# Substitutions in a nanobody modelled against caltractin

Target, a fungal caltractin: MMTNVKSYKASKNTSSKPRRNELTAEQKQEIREAFDLFDTDGSGTIDLKELKVAMRALGFEPKKDEVKKLIAEIDKNGSGTIDFNEFLELMTAKMEEILKAFRLFDDDNTGKISFKNLKRVAKELGENLTDEEIQEMIDEADKDGDGEINEEEFLRVMKKTSLY

Starting nanobody: EVQLVESGGGLVQPGGSLRLSCAASGRRGGLYPYGWFRQAPGQEREFVALIGLTPDNTDYSDSAKGRFTISRDNAKNTVYLQMNSLKPEDTGVYFCAAEIILSSSGVYWGQGTQVTVSS

Predicted complex (target, then binder):
């Protein structure tokens, strides 16, 4: 489980949820699959021209200038390509930023964003949201109908947010 | 349902400054990230700046960094773009954009405000 140690080998399927902003094995596999869609020759690299589309395959809507900046940071050698480890690191960082935002809302650490959590955050940000408006935000994101927003629901919606 | 109205554009000399405003109104307030985009004639709309839910969550295009500052006043539902050291290359229509978090409604756009940098 934890204690500054990432030991998946030491944890035999405990029911404890990780409290960190780390990606699950399923999320990492999704990143692999998106990369593989564009690594058509099996070289282990994809053309940087495909980066925006590869990110879209993961459900993101990156801005034009964001992609240009990422390319400049990755392609220091001018190769015009990105390998899987670079892509994984990049996408992991972006997903972890969203999960950090999740923890901002879920400050009582229930694993879900509640009405109370949203009301508190709105107050802290100086937003004058009514109870009706807060409930509508929950209803929009809450696909399983339990009245709260879990990590999966939050991540799915926030990946599509092009301004975050 | 969110409506965005930009203001503050105009004609300014190179090296000058302008402050753009984007007033958000409509049926519902919300938790909004905001962005500024611009479009010169014959060119695609390009990203200028964004601000997230907190005032320190900002990002800028390379052309804006160091010269422009995005900020927000949530009590007034208004977003600002302070533009300093303006260049002729900054000429274009500036659009405000907003996206309600936890919504699939997409991005809301304003009608734009013209900025012209010319001596």
């Amino acid at each position: 489980m934890m204690t500054n140690v990432k030991s998946y080998k030491a944890s035999k399927n405990t029911s404890s949820k990780p409290r960190r902003n780390e990606l699950t094995a399923e999320q990492k596999q999704e990143i692999r699959e998106a990369f593989d869609l564009f690594d058509t020759d099996g070289s282990g690299t994809i053309d940087l021209k495909e980066l925006k589309v590869a990110m879209r395959a993961l459900g993101f809507e990156p801005k034009k200038d964001e992609v240009k900046k990422l390319i400049a940071e990755i392609d220091k050698n001018g190769s015009g390509t990105i390998d899987f480890n670079e892509f994984l690191e990049l996408m992991t960082a972006k997903m972890e930023e969203i999960l950090k935002a999740f923890r901002l809302f879920d400050d009582d650490n229930t694993g879900k964003i509640s009405f109370k959590n949203l009301k508190r955050v709105a107050k802290e940000l100086g937003e004058n949201l009514t109870d009706e408006e807060i409930q509508e935000m929950i209803d929009e994101a809450d696909k399983d109908g339990d009245g709260e927003i879990n990590e999966e629901e939050f991540l799915r919606v926030m990946k599509k947010t092009s301004l975050y | 349902e969110v409506q965005l109205v930009e203001s503050g554009g105009g004609l300014v000399q190179p090296g000058g400054s302008l402050r753009l405003s984007c007033a958000a109104s409509g049926r519902r307030g919300g938790l909004y990230p905001y962005g500024w985009f611009r479009q010169a004639p014959g060119q695609e709309r390009e990203f200028v700046a964004l601000i997230g839910l907190t005032p320190d969550n900002t990002d800028y295009s390379d052309s804006a960094k160091g010269r422009f500052t995005i900020s927000r006043d949530n009590a007034k539902n208004t977003v600002y773009l302070q533009m300093n050291s303006l260049k002729p290359e900054d000429t274009g229509v500036y659009f405000c954009a907003a996206e309600i978090i936890l919504s699939s409604s997409g991005v809301y756009w304003g009608q734009g405000t013209q900025v012209t940098v010319s001596s």

Residues are numbered sequentially along each chain, without an antibody numbering scheme. All structures and effects on binding were computed, and none was measured.

The site was largely helical, with hydrophobic side chains such as Phe105, Met137 and Phe154 alongside charged residues and the C-terminal tail. The nanobody's three binding loops reached different parts of it: CDR1 lay against Phe105, Ala122 and Met137, CDR2 touched Phe105, Leu163 and Lys69, and CDR3 met Phe154, Met158 and the tail.

## E99D/S104T

In CDR3, Glu99 packed against target Thr161 and Leu163 and hydrogen-bonded to the backbone of Ser162 and Leu163, while Ser104 hydrogen-bonded to Glu140. With both replaced, predicted affinity fell steeply, and no reliable pose emerged. Aspartate may be too short to reach the tail, although threonine's added branch could also have contributed.

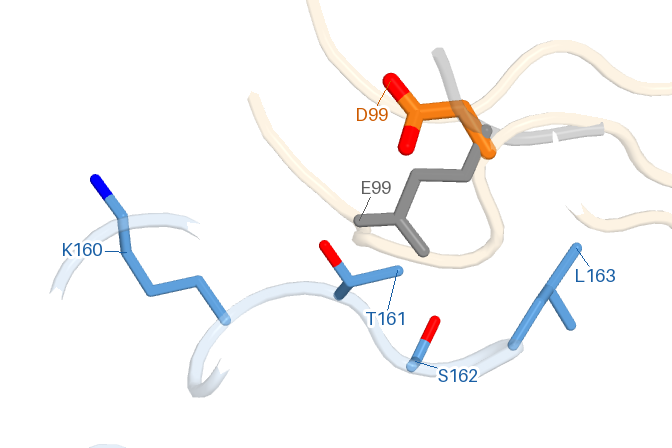
E99D beside target Thr161, Ser162 and Leu163, with the old side chain gray, the new one orange and target residues blue. Here and below, any dashes link polar atoms that lie close in one sampled model; the discussion ignores those that don't recur across predictions.

## L102Y

Leu102 of CDR3 nestled among target Met137, Ile149 and Phe154. The tyrosine variant ranked far lower and could not be placed with confidence. This hydrophobic pocket probably had little room for a large ring with a polar tip.

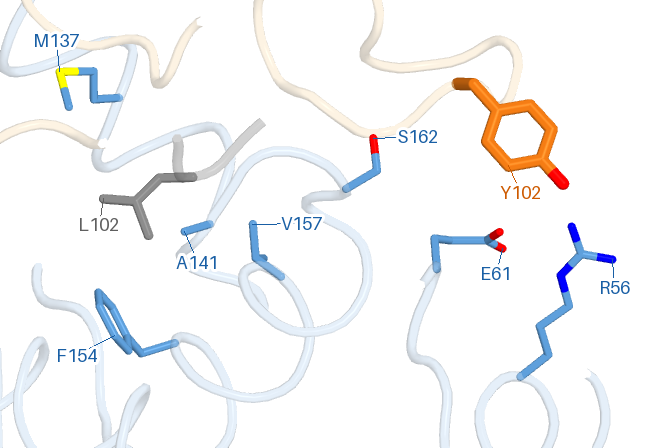
L102Y with target Met137, Ala141, Phe154 and Val157.

## E99S

Here the nanobody's Glu99, which bonded to the tail's backbone, was changed alone. The modelled interface deteriorated severely, leaving no dependable pose. Serine lacks both the reach and the carboxylate of glutamate, and the tail contacts likely needed them.

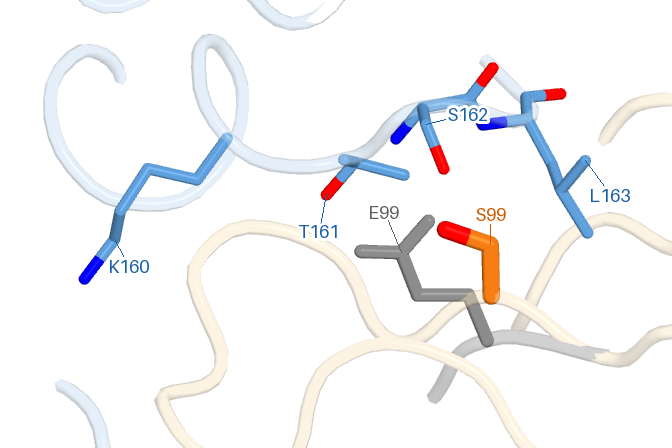
E99S with target Lys160 through Leu163.

## D56S

Asp56 in CDR2 had no consistent contact with the target. Its serine variant scored below the starting design, and its placement was uncertain. The contacts offered no explanation.

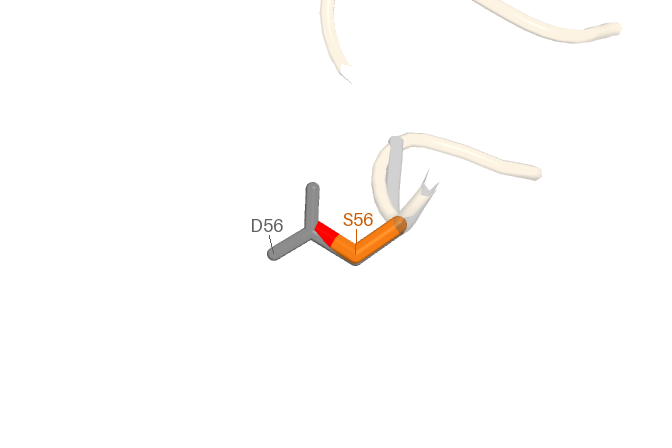
D56S, with no target residue near enough to be drawn.

## T54V

Thr54 in CDR2 only grazed target Leu125. The valine variant ranked higher and became the best design so far. The pose shifted, Val54 packed against target Leu104, and framework Glu44 gained a salt bridge to Lys68. Exchanging a hydroxyl for a methyl group preserves the shape, and plausibly suited this nonpolar neighbour.

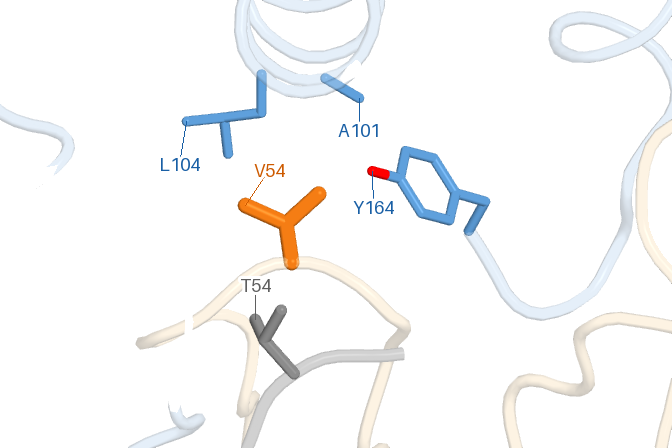
T54V with target Ala101, Leu104 and Tyr164.

## L31V/Y34N

On the T54V background, Leu31 of CDR1 lay against target Phe105, Ala122, Glu127, Leu129 and Met137, whereas Tyr34 just brushed Leu163. The double variant was predicted to bind much more weakly and yielded no trustworthy pose. Valine may have underfilled the space around Leu31, but its effect could not be separated from that of losing the Tyr34 ring.

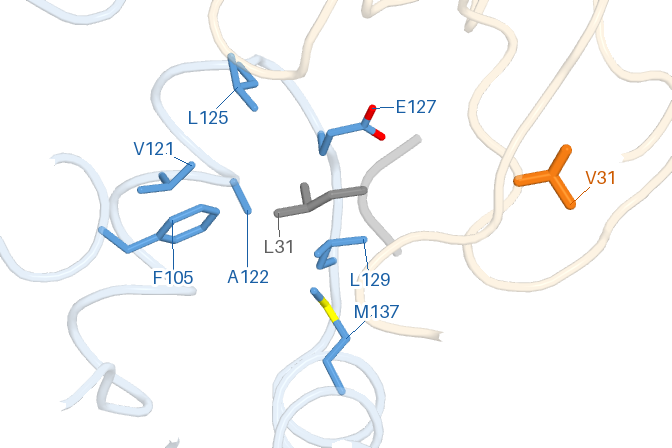
L31V among target Phe105, Ala122, Glu127, Leu129 and Met137.

## P55M

Pro55 in CDR2 made no lasting target contact. Methionine there scored far below the best design so far. Met55 did pack against target Lys100, and the nanobody's Ser104 gained a backbone hydrogen bond to Glu140, so the contacts did not account for the drop. Proline's rigidity may have helped shape the loop.

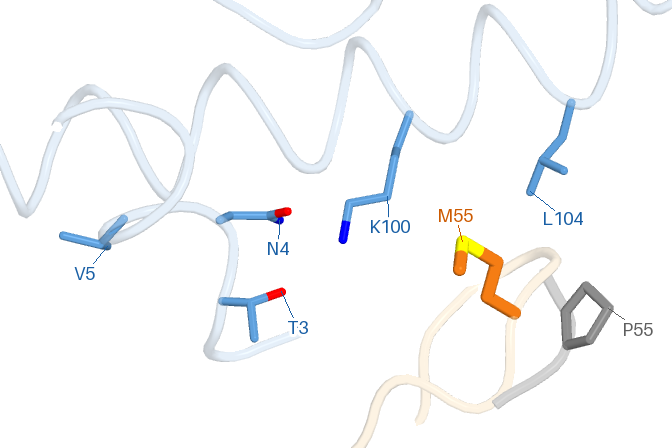
P55M with target Lys100, Leu104 and Thr3 through Val5.

## L50W

Leu50 of CDR2 rested on target Leu163. With tryptophan, predicted affinity dropped sharply and the binding mode was left unresolved. The bulky indole probably crowded the tail where leucine had fitted.

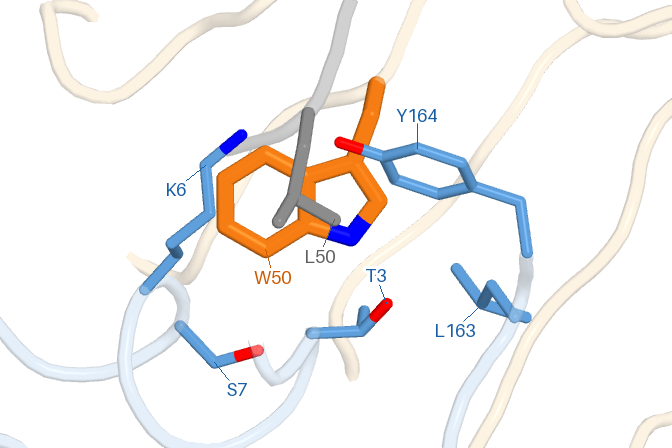
L50W with target Leu163, Tyr164, Thr3, Lys6 and Ser7.

## G52K

Gly52 in CDR2 had no side chain and no regular contact with the target. Lysine improved the modelled interface, and the substitution was carried forward with T54V. Lys52 formed a salt bridge with target Glu97 and packed against Tyr164, while the nanobody's Asn57 gained a hydrogen bond to Glu97. Lysine seemed well matched here, offering a hydrocarbon stem to the tyrosine and a positive tip to the acid.

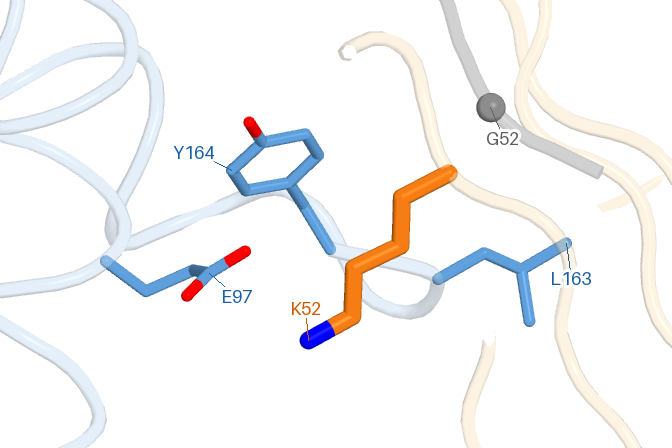
G52K with target Glu97, Leu163 and Tyr164.

## Y32F

Tyr32 in CDR1 did not steadily touch the target. Removing its hydroxyl gave a variant that ranked far below G52K/T54V. The pose moved, and Phe32 barely reached target Glu127. The nanobody's Arg27 traded its salt bridge with Glu127 for one with Glu136, and Leu31 lost Phe105 and Ala122. The hydroxyl may have helped hold CDR1 in position indirectly.

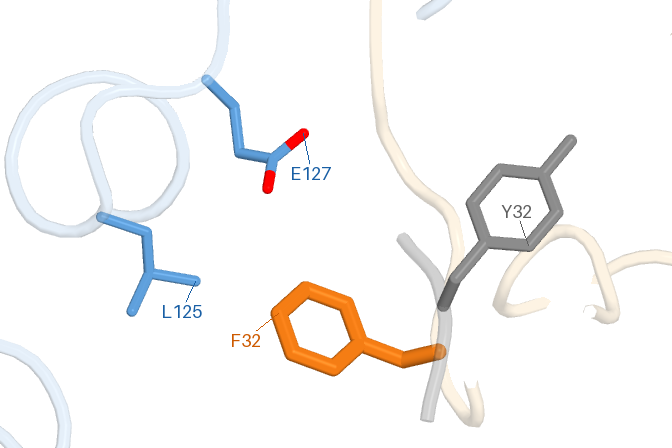
Y32F with target Leu125 and Glu127.

## P33T/N57Y

Pro33 of CDR1 packed against target Leu163, and Asn57 of CDR2 hydrogen-bonded to Glu97. Replacing both lowered predicted affinity. Thr33 still met Leu163, but Tyr57 found no stable partner. In a shifted pose, target Tyr164 left the nanobody's Lys52 and Leu53 for Phe37, Phe47 and Leu50. The lost hydrogen bond and the rearranged tail contacts were plausible costs, though neither substitution was tested alone.

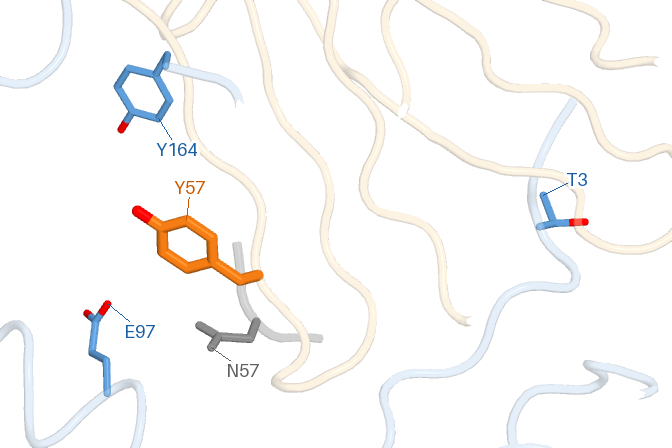
N57Y with target Glu97, Tyr164 and Thr3.

## G29R/D59G

The backbone of Gly29 in CDR1 hydrogen-bonded to target Glu133, and Asp59 in CDR2 formed a salt bridge with Lys69. This variant scored far below the best design so far. Arg29 only skimmed Leu129, and Gly59 had no consistent contact. The nanobody's Arg72 gained a salt bridge to Glu127 as Arg27 lost its own. Losing the original polar contacts at positions 29 and 59 probably outweighed such gains, although the share of each was unknown.

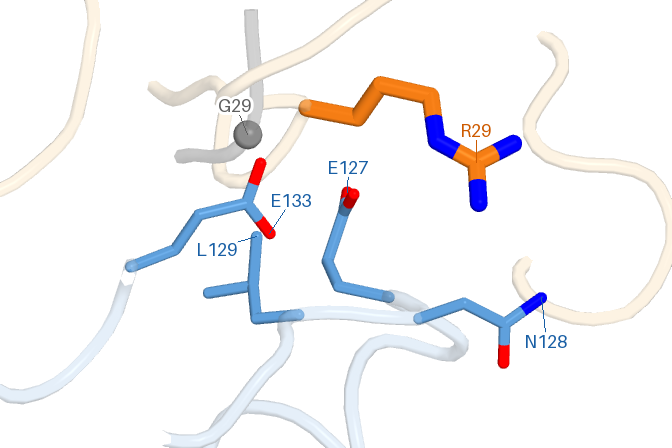
G29R with target Glu127, Asn128, Leu129 and Glu133.

## S103G/V107P

In CDR3, Ser103 hydrogen-bonded to target Glu140, while Val107 lightly touched Ser162 and Leu163. The double variant was predicted to bind more tightly, and both substitutions were kept. Gly103 gave up the hydrogen bond, but Pro107 packed against target Lys63 and Leu163. The nanobody's Lys52 gained a hydrogen bond to the Tyr164 backbone, and Glu99 gained one to Ser162. Glycine's freedom and proline's constraint may together have seated the loop better against the tail.

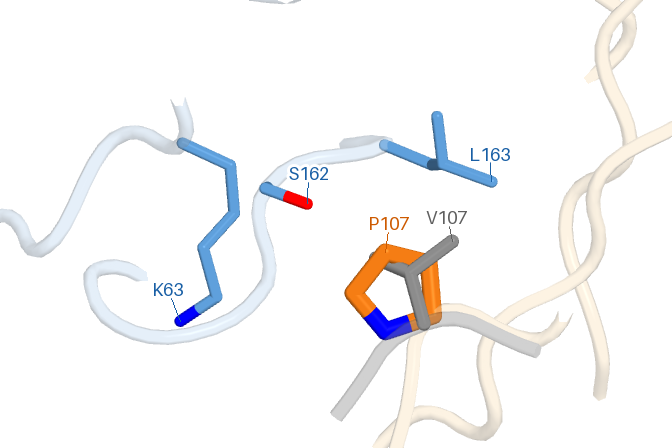
V107P with target Lys63, Ser162 and Leu163.

## G29S/D59H

Gly29 of the nanobody still bonded to target Glu133 through its backbone. Asp59 paired with Lys69 but also lay near the like-charged Glu73. Changing both produced a variant that ranked lower. His59 packed against and hydrogen-bonded to Glu73, without the Lys69 salt bridge. Ser29 made only glancing contacts, and the nanobody's Leu31 lost Ala122 and Met137. Relieving the repulsion apparently did not repay these losses. Both variants at positions 29 and 59 changed the two together, so their roles stayed entangled.

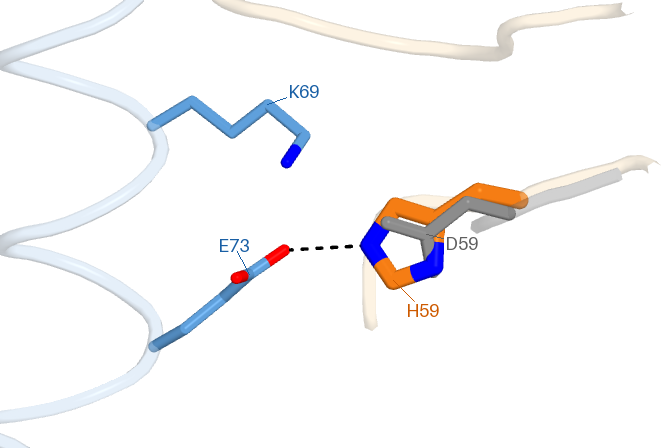
D59H with target Lys69 and Glu73.

## K52F/E99Q

The nanobody's Lys52 engaged target Glu97 and Tyr164, and Glu99 bonded to Ser162 and Leu163. With both charges removed, the modelled interface deteriorated greatly. The pose shifted: Phe52 lay against target Met2, Thr3 and Asn4, Gln99 retained only packing against Thr161, and framework Arg45 lost its salt bridge to Asp65. Glutamine matches glutamate in length, so the missing hydrogen bonds suggested a role for the carboxylate itself, although K52F could also have displaced the tail.

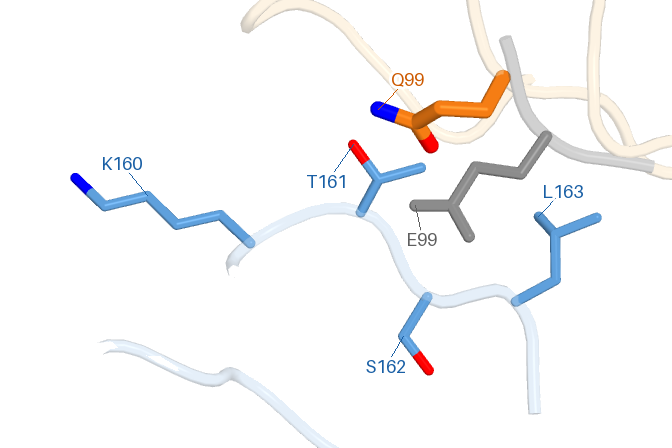
E99Q with target Lys160 through Leu163.

## The resulting design

The best design overall carried G52K/T54V/S103G/V107P. It ranked far above the start, and its interface was predicted with confidence.

Final nanobody: EVQLVESGGGLVQPGGSLRLSCAASGRRGGLYPYGWFRQAPGQEREFVALIKLVPDNTDYSDSAKGRFTISRDNAKNTVYLQMNSLKPEDTGVYFCAAEIILGSSGPYWGQGTQVTVSS

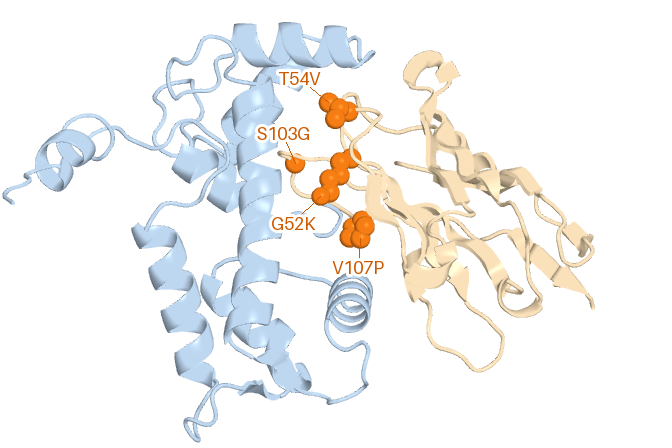
The final complex, with the target pale blue, the nanobody pale orange and side chains that differ from the start as orange spheres.

## What the predictions favor

The predictions favored a binder that grips the target's C-terminal tail. Glutamate at nanobody position 99 bonded to Ser162 and Leu163, and every variant replacing it ranked far lower. Lysine at 52 linked target Tyr164 with Glu97, supported by Asn57. Leu50, Pro33 and Pro107 surrounded target Leu163, with the proline at 107 favored in combination with Gly103.

The hydrophobic surfaces were best served by aliphatic side chains of moderate size: Leu31 against target Phe105, Ala122 and Met137, Leu102 against Met137, Phe154 and Val157, and Val54 against Leu104. Around them, the best design kept the Gly29 backbone bond to target Glu133 and complementary charges, including Asp59 opposite Lys69 and Glu44 opposite Lys68.

The models disfavored large aromatics at positions 50 and 102 and the loss of the carboxylate at 99. They also argued for keeping Tyr32, Pro55 and Asp56, whose replacements scored lower even though the original residues had no steady contact with the target.